# A minibinder on the helical surface of SarZ

The binder covers a mostly helical surface of SarZ, an HTH-type transcriptional regulator from Bacillota. Phenylalanine, leucine and methionine side chains make a hydrophobic patch there, with aspartates, lysines and glutamines alongside.

Target sequence: MEPYDPLKLENQICFPLYALSREVIKLYTPILDKIGLTYTQYIVMLVMWENETILFKDLATTLHLDSGTLTAVVKKLERSGWVTKNRTLQDDRSVEVKLTQQGVEAKKDAVEIPQRLFANFEGDLDELMQLKLLLDKTLEKLNQTKRVADRKEERNGFL

Starting binder sequence: HRFPFSIFEGMTPAEAFYGSLRAYEEAYRRLGPLADTPEGERASVEAARRFVREYREYKREQQ

Predicted structure:
């Protein structure tokens, strides 16, 4: 076994994930431009269309975005009239993001996006389905590792 | 057995993709406590793969 094989780019496990992330966003760009969204704005709206109202921190957690990035994206969506951002009545420091009626109506313009993405993707349907399932499982395992670590730390604090 | 061919009528490839994910989720739910075992995962994946396989068979027969 060559001692530096682990350093070859073609042997990197994580590089395909990095490259695919960029290539997938390129597939979305011509579709999203027609409705005036960036990819990051689009995934924020996917969460908003499903929830209508959500705490800012839960939105950031769901999307794996840092608060600075999410603040900028939400401000742009607010300027477009699709969401509002308000402090909650329960806690002045807690921030809530809420879908507006205009944001609700924008969903009609987005309904074709998955169909059009599939038209641009040349992969096999079975392979794409299996990739999705593997990605979900991998993310869940990483989240379980974090939850176990957090729970262990919490238990040591009480016992 | 097989999914009824009627569920595939008019289904686009994108809809078949989402249908396969739903087939996975339904199989996962039915397995209950066994779902998170290696055998349970394989069964749930096989349900999704069967959905895609039968969709392809339906589309082939329509041509």
């Amino acid at each position: 076994m060559e001692p530096y094989d682990p350093l070859k780019l073609e042997n990197q496990i994580c590089f395909p994930l990095y490259a695919l992330s960029r290539e997938v966003i390129k597939l979305y760009t011509p579709i999203l431009d027609k409705i005036g969204l960036t990819y990051t704005q689009y995934i924020v709206m996917l969460v908003m269309w499903e929830n209508e109202t959500i705490l800012f921190k839960d939105l950031a957690t769901t999307l794996h975005l840092d608060s600075g990035t999410l603040t900028a994206v939400v401000k742009k969506l607010e300027r477009s009239g699709w969401v509002t951002k308000n402090r909650t009545l329960q806690d002045d420091r807690s921030v809530e993001v809420k879908l507006t009626q205009q944001g609700v109506e924008a969903k009609k313009d987005a309904v074709e996006i998955p169909q059009r993405l599939f038209a641009n993707f040349e992969g096999d349907l079975d392979e794409l389905m299996q990739l999705k399932l593997l990605l979900d499982k991998t993310l869940e395992k990483l989240n379980q590792t974090k939850r176990v670590a957090d729970r262990k730390e919490e238990r040591n604090g009480f016992l | 057995h097989r999914f009824p061919f009627s569920i595939f009528e008019g289904m686009t490839p994108a809809e078949a993709f989402y249908g396969s994910l739903r087939a996975y989720e339904e199989a996962y739910r039915r397995l209950g406590p066994l779902a998170d075992t290696p055998e349970g995962e394989r069964a749930s994946v096989e349900a999704a793969r069967r959905f895609v396989r039968e969709y392809r068979e339906y589309k082939r027969e329509q041509q």

All structures and outcomes here are computed predictions, so experiments might show something different.

The 63-residue binder meets SarZ mainly through two helices. Edits always concern the binder, and residues numbered above 100 always belong to the target. Each trial is made on, and compared with, the best design so far, called the baseline.

## The charged contacts and helix 1

What does p.Glu15Arg/p.Arg49Met do to affinity for SarZ? It lowers predicted affinity sharply, and the starting design remains the baseline. Arg49, on helix 2, forms a salt bridge with target Asp126 and lies against Met129 and Gln130, while Glu15, on helix 1, only grazes Gln115. The variant has no reliable placement on the target. Methionine cannot supply the salt bridge, which is a plausible cause, but the effects of the two edits cannot be separated.

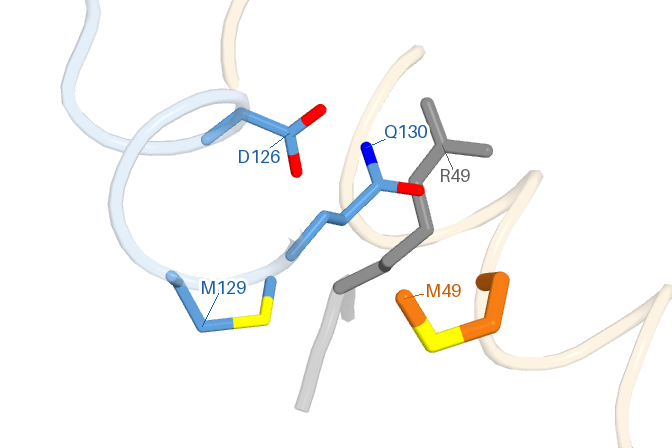
The p.Arg49Met edit is laid onto the baseline pose, with the old side chain gray, the new one orange, and target Asp126, Met129 and Gln130 blue. The close-ups each come from a single predicted structure, whose polar contacts are dashed; the description keeps to bonds found in a majority of the models.

Is it true that p.Glu41Phe would leave binding unaffected? No, binding is predicted to drop steeply, and the edit is set aside. Glu41, on helix 2, rests against target Lys137 and pairs with its charge. Phenylalanine offers that lysine a bulky, uncharged ring instead. Either the lost charge or the added bulk could explain why no dependable complex emerges.

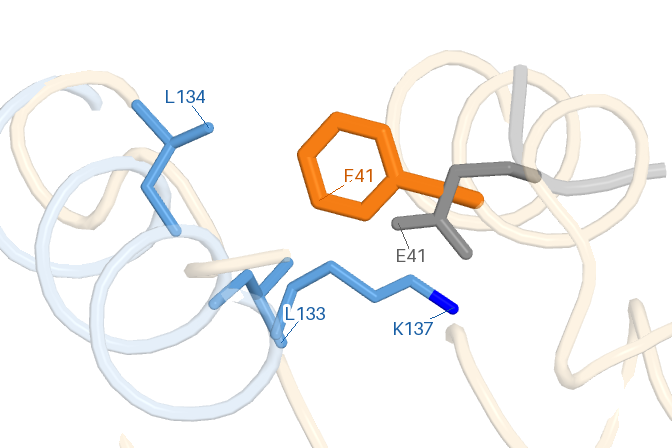
The p.Glu41Phe edit is laid onto the baseline pose beside target Leu133, Leu134 and Lys137.

Is the p.Tyr28Arg version a better binder than the baseline? Yes, it is predicted to be better, and it becomes the new baseline. Neither tyrosine nor arginine at this helix 1 position keeps a steady contact with SarZ, so the contacts do not explain the gain.

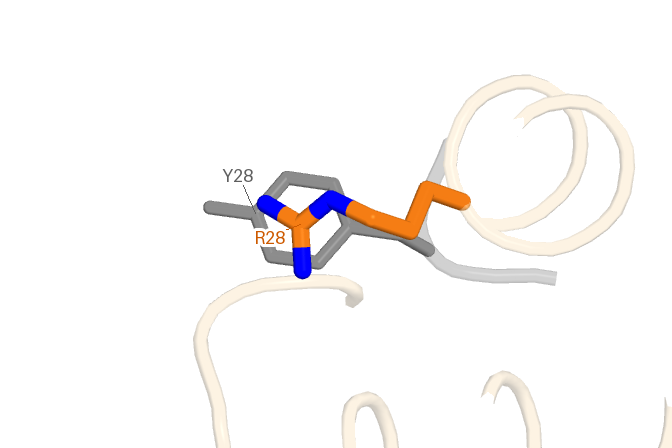
The p.Tyr28Arg edit is shown with no target residue near enough to draw.

## The hydrophobic patch and its borders

Is complex formation favoured or disfavoured by p.Phe17Ile/p.Arg49Lys? It is strongly disfavoured in the prediction, and the baseline stands. Phe17, on helix 1, nestles among target Phe118, Leu125, Leu128, Met129 and Lys132. Isoleucine is smaller and may fill that space less well. Lysine keeps the charge of Arg49 but lacks its broad hydrogen-bonding group for Asp126. The variant's position on SarZ is uncertain, and either edit may contribute.

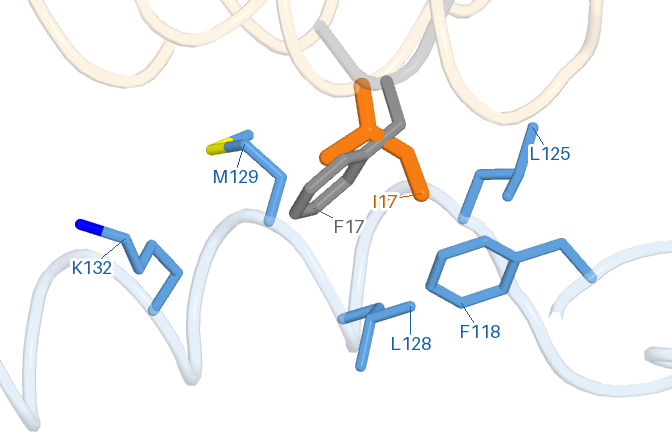
The p.Phe17Ile edit is shown among target Phe118, Leu125, Leu128, Met129 and Lys132.

How does p.Tyr24Asn/p.Arg49Tyr compare with the baseline? It probably underperforms by a wide margin, and neither edit is kept. Tyr24, on helix 1, leans on target Leu133, a leucine that short, polar asparagine is poorly suited to cover. Tyrosine at position 49 removes the positive partner of Asp126. Both could matter, although there is no trustworthy bound structure to inspect.

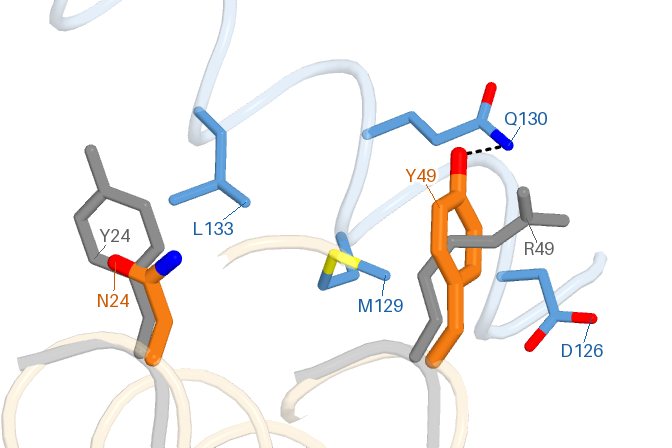
The p.Tyr24Asn/p.Arg49Tyr edits appear with target Asp126, Met129, Gln130 and Leu133.

What happens to affinity with p.Ala16Val/p.Val45Tyr? Computed affinity falls a long way, so the baseline is unchanged. Ala16 on helix 1 just brushes target Leu125, as Val45 on helix 2 does Leu133. Both replacements are larger, and the variant finds no convincing fit. Crowding, at the interface or within the binder, is a possible reason.

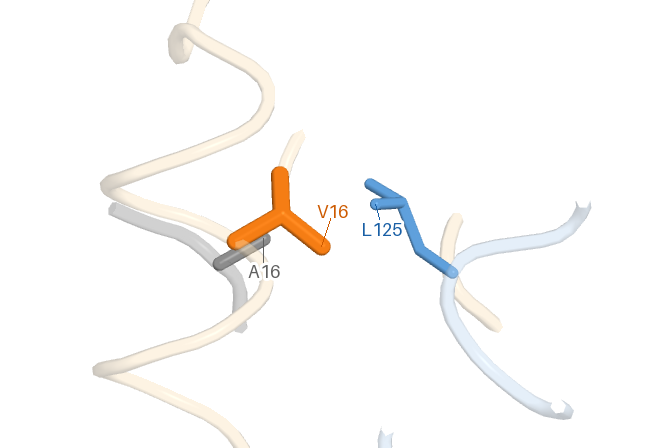
The p.Ala16Val edit is shown next to target Leu125.

Would p.Glu15Phe/p.Glu25Arg leave binding as it is? No, binding is predicted to rise, and both edits join Arg28 in the baseline. Where Glu15 hardly reaches target Gln115, Phe15 lies against it, perhaps because a flat ring gives the glutamine more surface to rest on. Position 25, also on helix 1, has no lasting target contact before or after. The pair also makes the binder more positive, so the gain cannot be assigned to the ring alone.

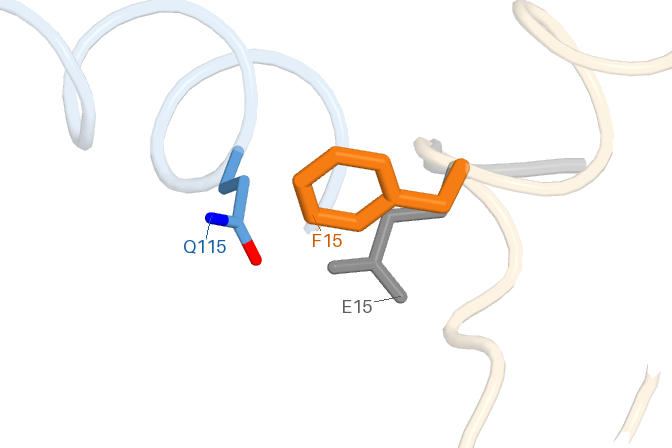
The p.Glu15Phe edit is shown beside target Gln115.

Does p.Phe17Tyr/p.Glu41Met make a better binder than this baseline? No, it is predicted to make a much poorer one, and it is dropped. Tyrosine brings a hydroxyl into the largely nonpolar surroundings of Phe17, where burying it could be costly. Methionine removes the charge of Glu41, although in this baseline that residue only skims target Lys137. No well-defined complex results, and the share of each edit is unknown.

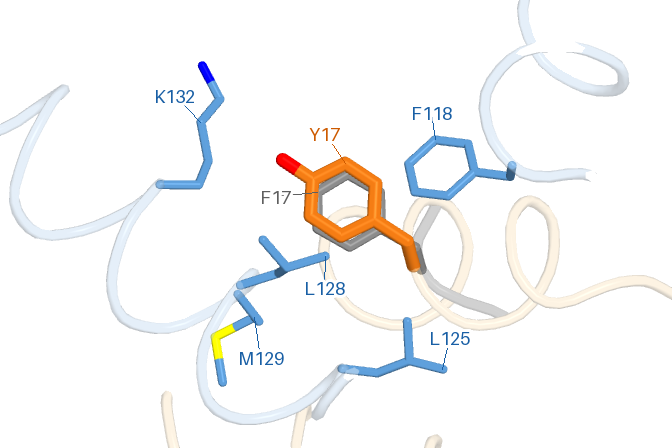
The p.Phe17Tyr edit appears with target Phe118, Leu125, Leu128, Met129 and Lys132.

Does p.Phe5Arg/p.Ala14Leu favour or disfavour complex formation? It favours formation in the model, and both edits are carried forward. Ala14, on helix 1, touches target Gln115 and Phe118. The longer leucine keeps both and reaches Pro114, while binder Phe17 gives up its contact with Phe118. Fuller hydrophobic coverage here may help. Position 5, in a loop, has no steady target contact with either side chain, but its edit may still contribute.

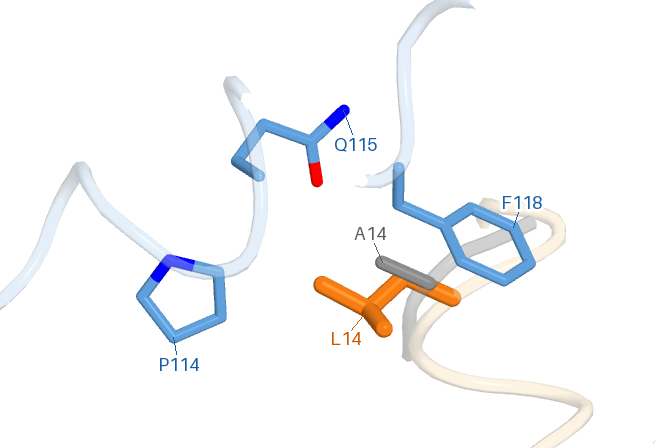
The p.Ala14Leu edit is shown with target Pro114, Gln115 and Phe118.

## Around target Met129 and Phe118

How does p.Ala48Val fare against the baseline? It is expected to underperform badly, so alanine stays. Ala48, on helix 2, sits directly against target Met129. Valine adds only two methyl groups, yet the binder can no longer be placed with confidence. This suggests a tight space, though valine's lower preference for helices could also play a part.

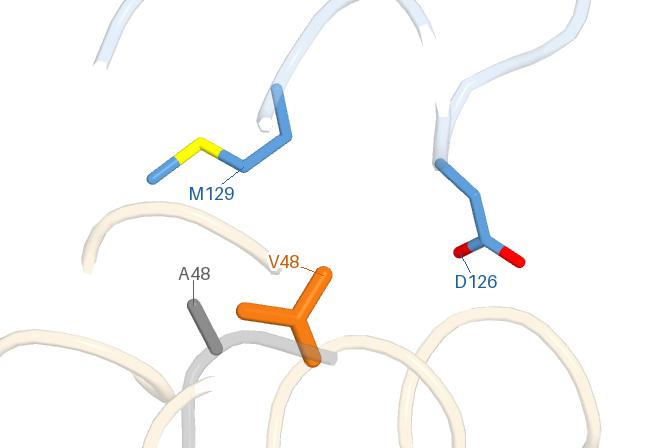
The p.Ala48Val edit is shown near target Asp126 and Met129.

What does p.Leu14Phe/p.Phe17Leu do to affinity? It lowers predicted affinity, and the baseline holds. Phe14 meets the same target residues as Leu14: Pro114, Gln115 and Phe118. Leu17 keeps Leu125, Leu128 and Met129 and picks up Phe118, but loses Lys132. Both positions remain hydrophobic, so side-chain shape appears to matter at one or both.

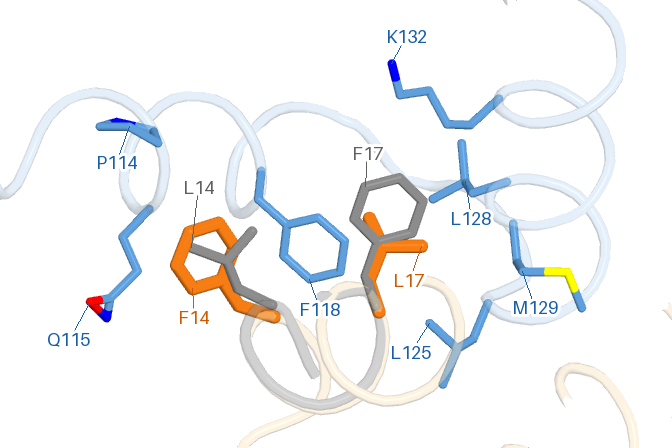
The p.Leu14Phe/p.Phe17Leu edits appear with target Pro114, Gln115, Phe118, Leu125, Leu128, Met129 and Lys132.

Is it true that p.Pro13Asp makes no difference to binding? No, modelled binding drops greatly, and proline is retained. Pro13, early in helix 1, rests on target Phe118, whereas aspartate makes only a glancing contact with Leu125. Binder Met11 gains a contact with Gln115, but Phe17 loses Leu125, Arg49 loses Met129, and Val52 loses Asp126. A charge beside this nonpolar surface may shift the way both helices sit.

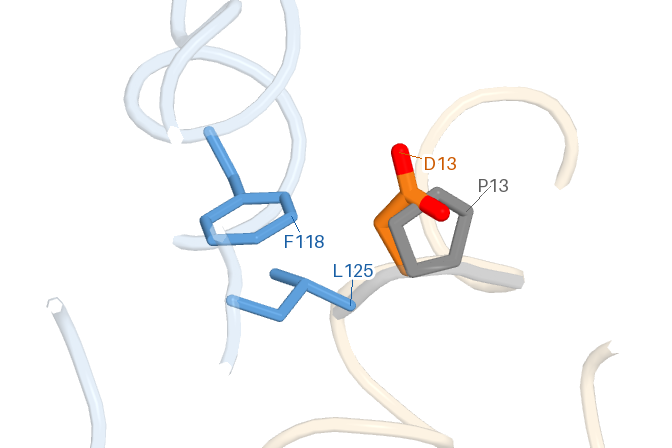
The p.Pro13Asp edit is shown with target Phe118 and Leu125.

## Along helix 1

Is the p.Tyr24Ile version a better binder than the baseline? No, it is predicted to be far poorer, and tyrosine stays. Isoleucine keeps the contact with target Leu133 and adds Met129. Elsewhere, however, binder Phe17 parts from Leu125 and Arg49 from Met129. The branched side chain seems to gain its local contact at the expense of the wider fit.

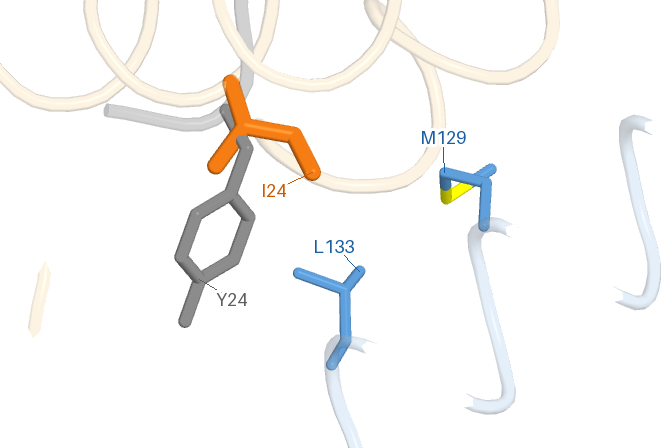
The p.Tyr24Ile edit is shown beside target Met129 and Leu133.

Is complex formation favoured or disfavoured by p.Phe17Ile alone? It is predicted to be disfavoured, and the edit is not kept. Ile17 holds target Leu125, Leu128 and Met129 but loses Lys132, and binder Pro13 switches from Phe118 to Leu125. Leucine at position 17 also misses Lys132, which suggests that the ring's reach is useful. The setback is smaller than with p.Phe17Ile/p.Arg49Lys, hinting at a cost for lysine, although the baselines differ.

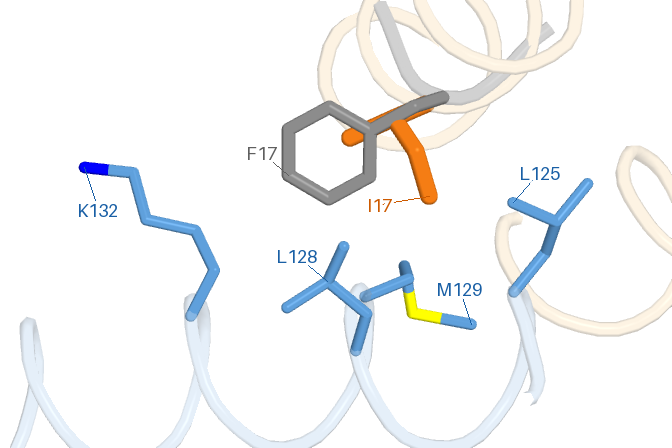
The p.Phe17Ile edit appears with target Leu125, Leu128, Met129 and Lys132.

How does p.Pro13Ala/p.Leu14Phe measure up to the baseline? It probably falls far short, and both edits are discarded. Pro13 and Leu14 both lie against target Phe118, and the variant has no clear bound arrangement. Alanine removes proline's rigid ring while phenylalanine adds bulk next door. Phe14 does allow a defined complex when paired with Leu17, so losing proline may matter, but this trial does not isolate it.

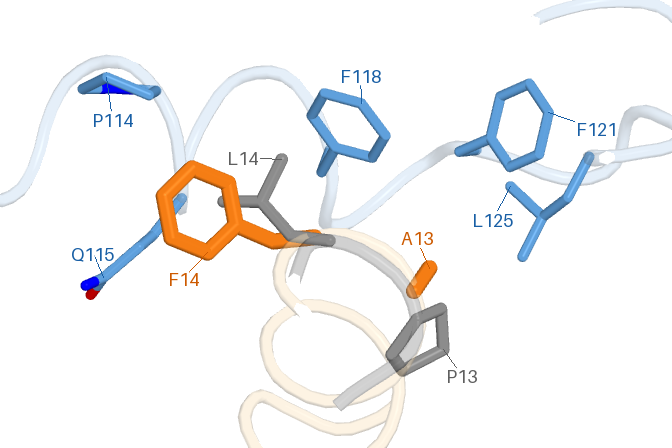
The p.Pro13Ala/p.Leu14Phe edits appear with target Pro114, Gln115, Phe118, Phe121 and Leu125.

What effect does p.Pro13Asp/p.Phe17Tyr have on affinity? It lowers computed affinity severely, leaving the baseline in place. Pro13 covers target Phe118, and Phe17 meets Leu125, Leu128, Met129 and Lys132. Both edits bring polar groups to this mostly hydrophobic surface, and no reliable complex is obtained. Since p.Pro13Asp is very damaging by itself, the result says little about tyrosine.

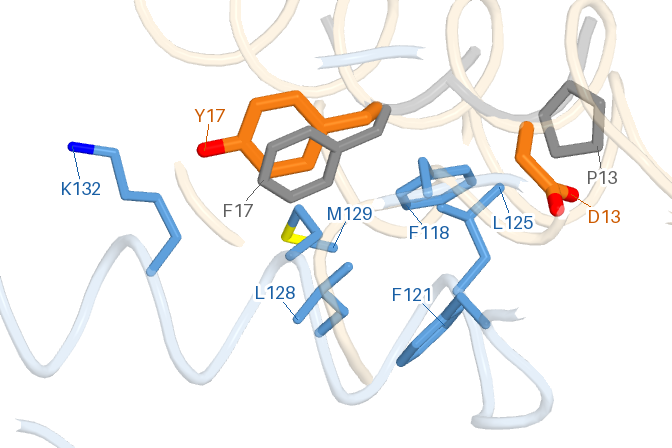
The p.Pro13Asp/p.Phe17Tyr edits are laid onto the baseline pose with target Phe118, Phe121, Leu125, Leu128, Met129 and Lys132.

## The whole interface

The best design overall carries p.Phe5Arg/p.Ala14Leu/p.Glu15Phe/p.Glu25Arg/p.Tyr28Arg. It is predicted to be a far better binder than the starting design, and its interface is modelled with confidence.

Final binder sequence: HRFPRSIFEGMTPLFAFYGSLRAYREARRRLGPLADTPEGERASVEAARRFVREYREYKREQQ

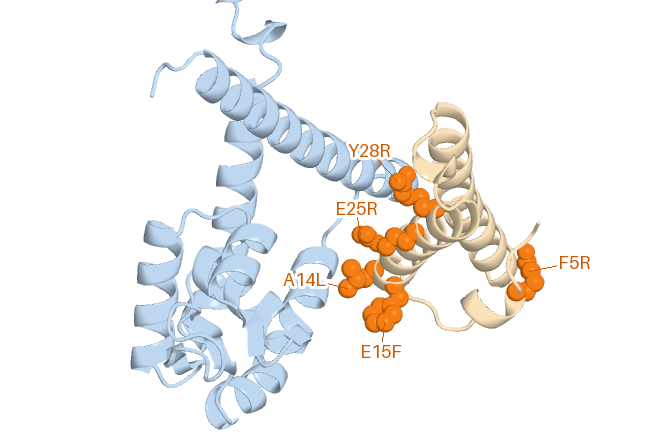
The final complex is shown with the target pale blue, the binder pale orange, and the side chains that differ from the start as orange spheres.

On helix 1, the predictions favour a closely fitted hydrophobic face. Pro13 rests on target Phe118, Leu14 spans Pro114, Gln115 and Phe118, and the ring of Phe17 reaches across Leu125, Leu128, Met129 and Lys132. Leu21 against Lys132 and aromatic Tyr24 against Leu133 complete that face.

On helix 2, they favour a small alanine at position 48 against target Met129, and an arginine at 49 paired with Asp126, though Arg49 is only ever changed alongside another residue. Val52 and Tyr55 cover Leu125, and Arg56 forms a salt bridge with Asp124; like Leu21, these three go untested. The favoured designs also carry Phe15 and arginines at 5, 25 and 28. Those arginines make no steady target contact, and only Arg28 is shown to help by itself.

The predictions argue against aspartate at 13, branched replacements such as isoleucine at 17 or 24 and valine at 48, and phenylalanine at 41. Less directly, the paired edits caution against tyrosine or leucine at 17, any of the tested replacements for Arg49, and enlarging positions 16 and 45 together.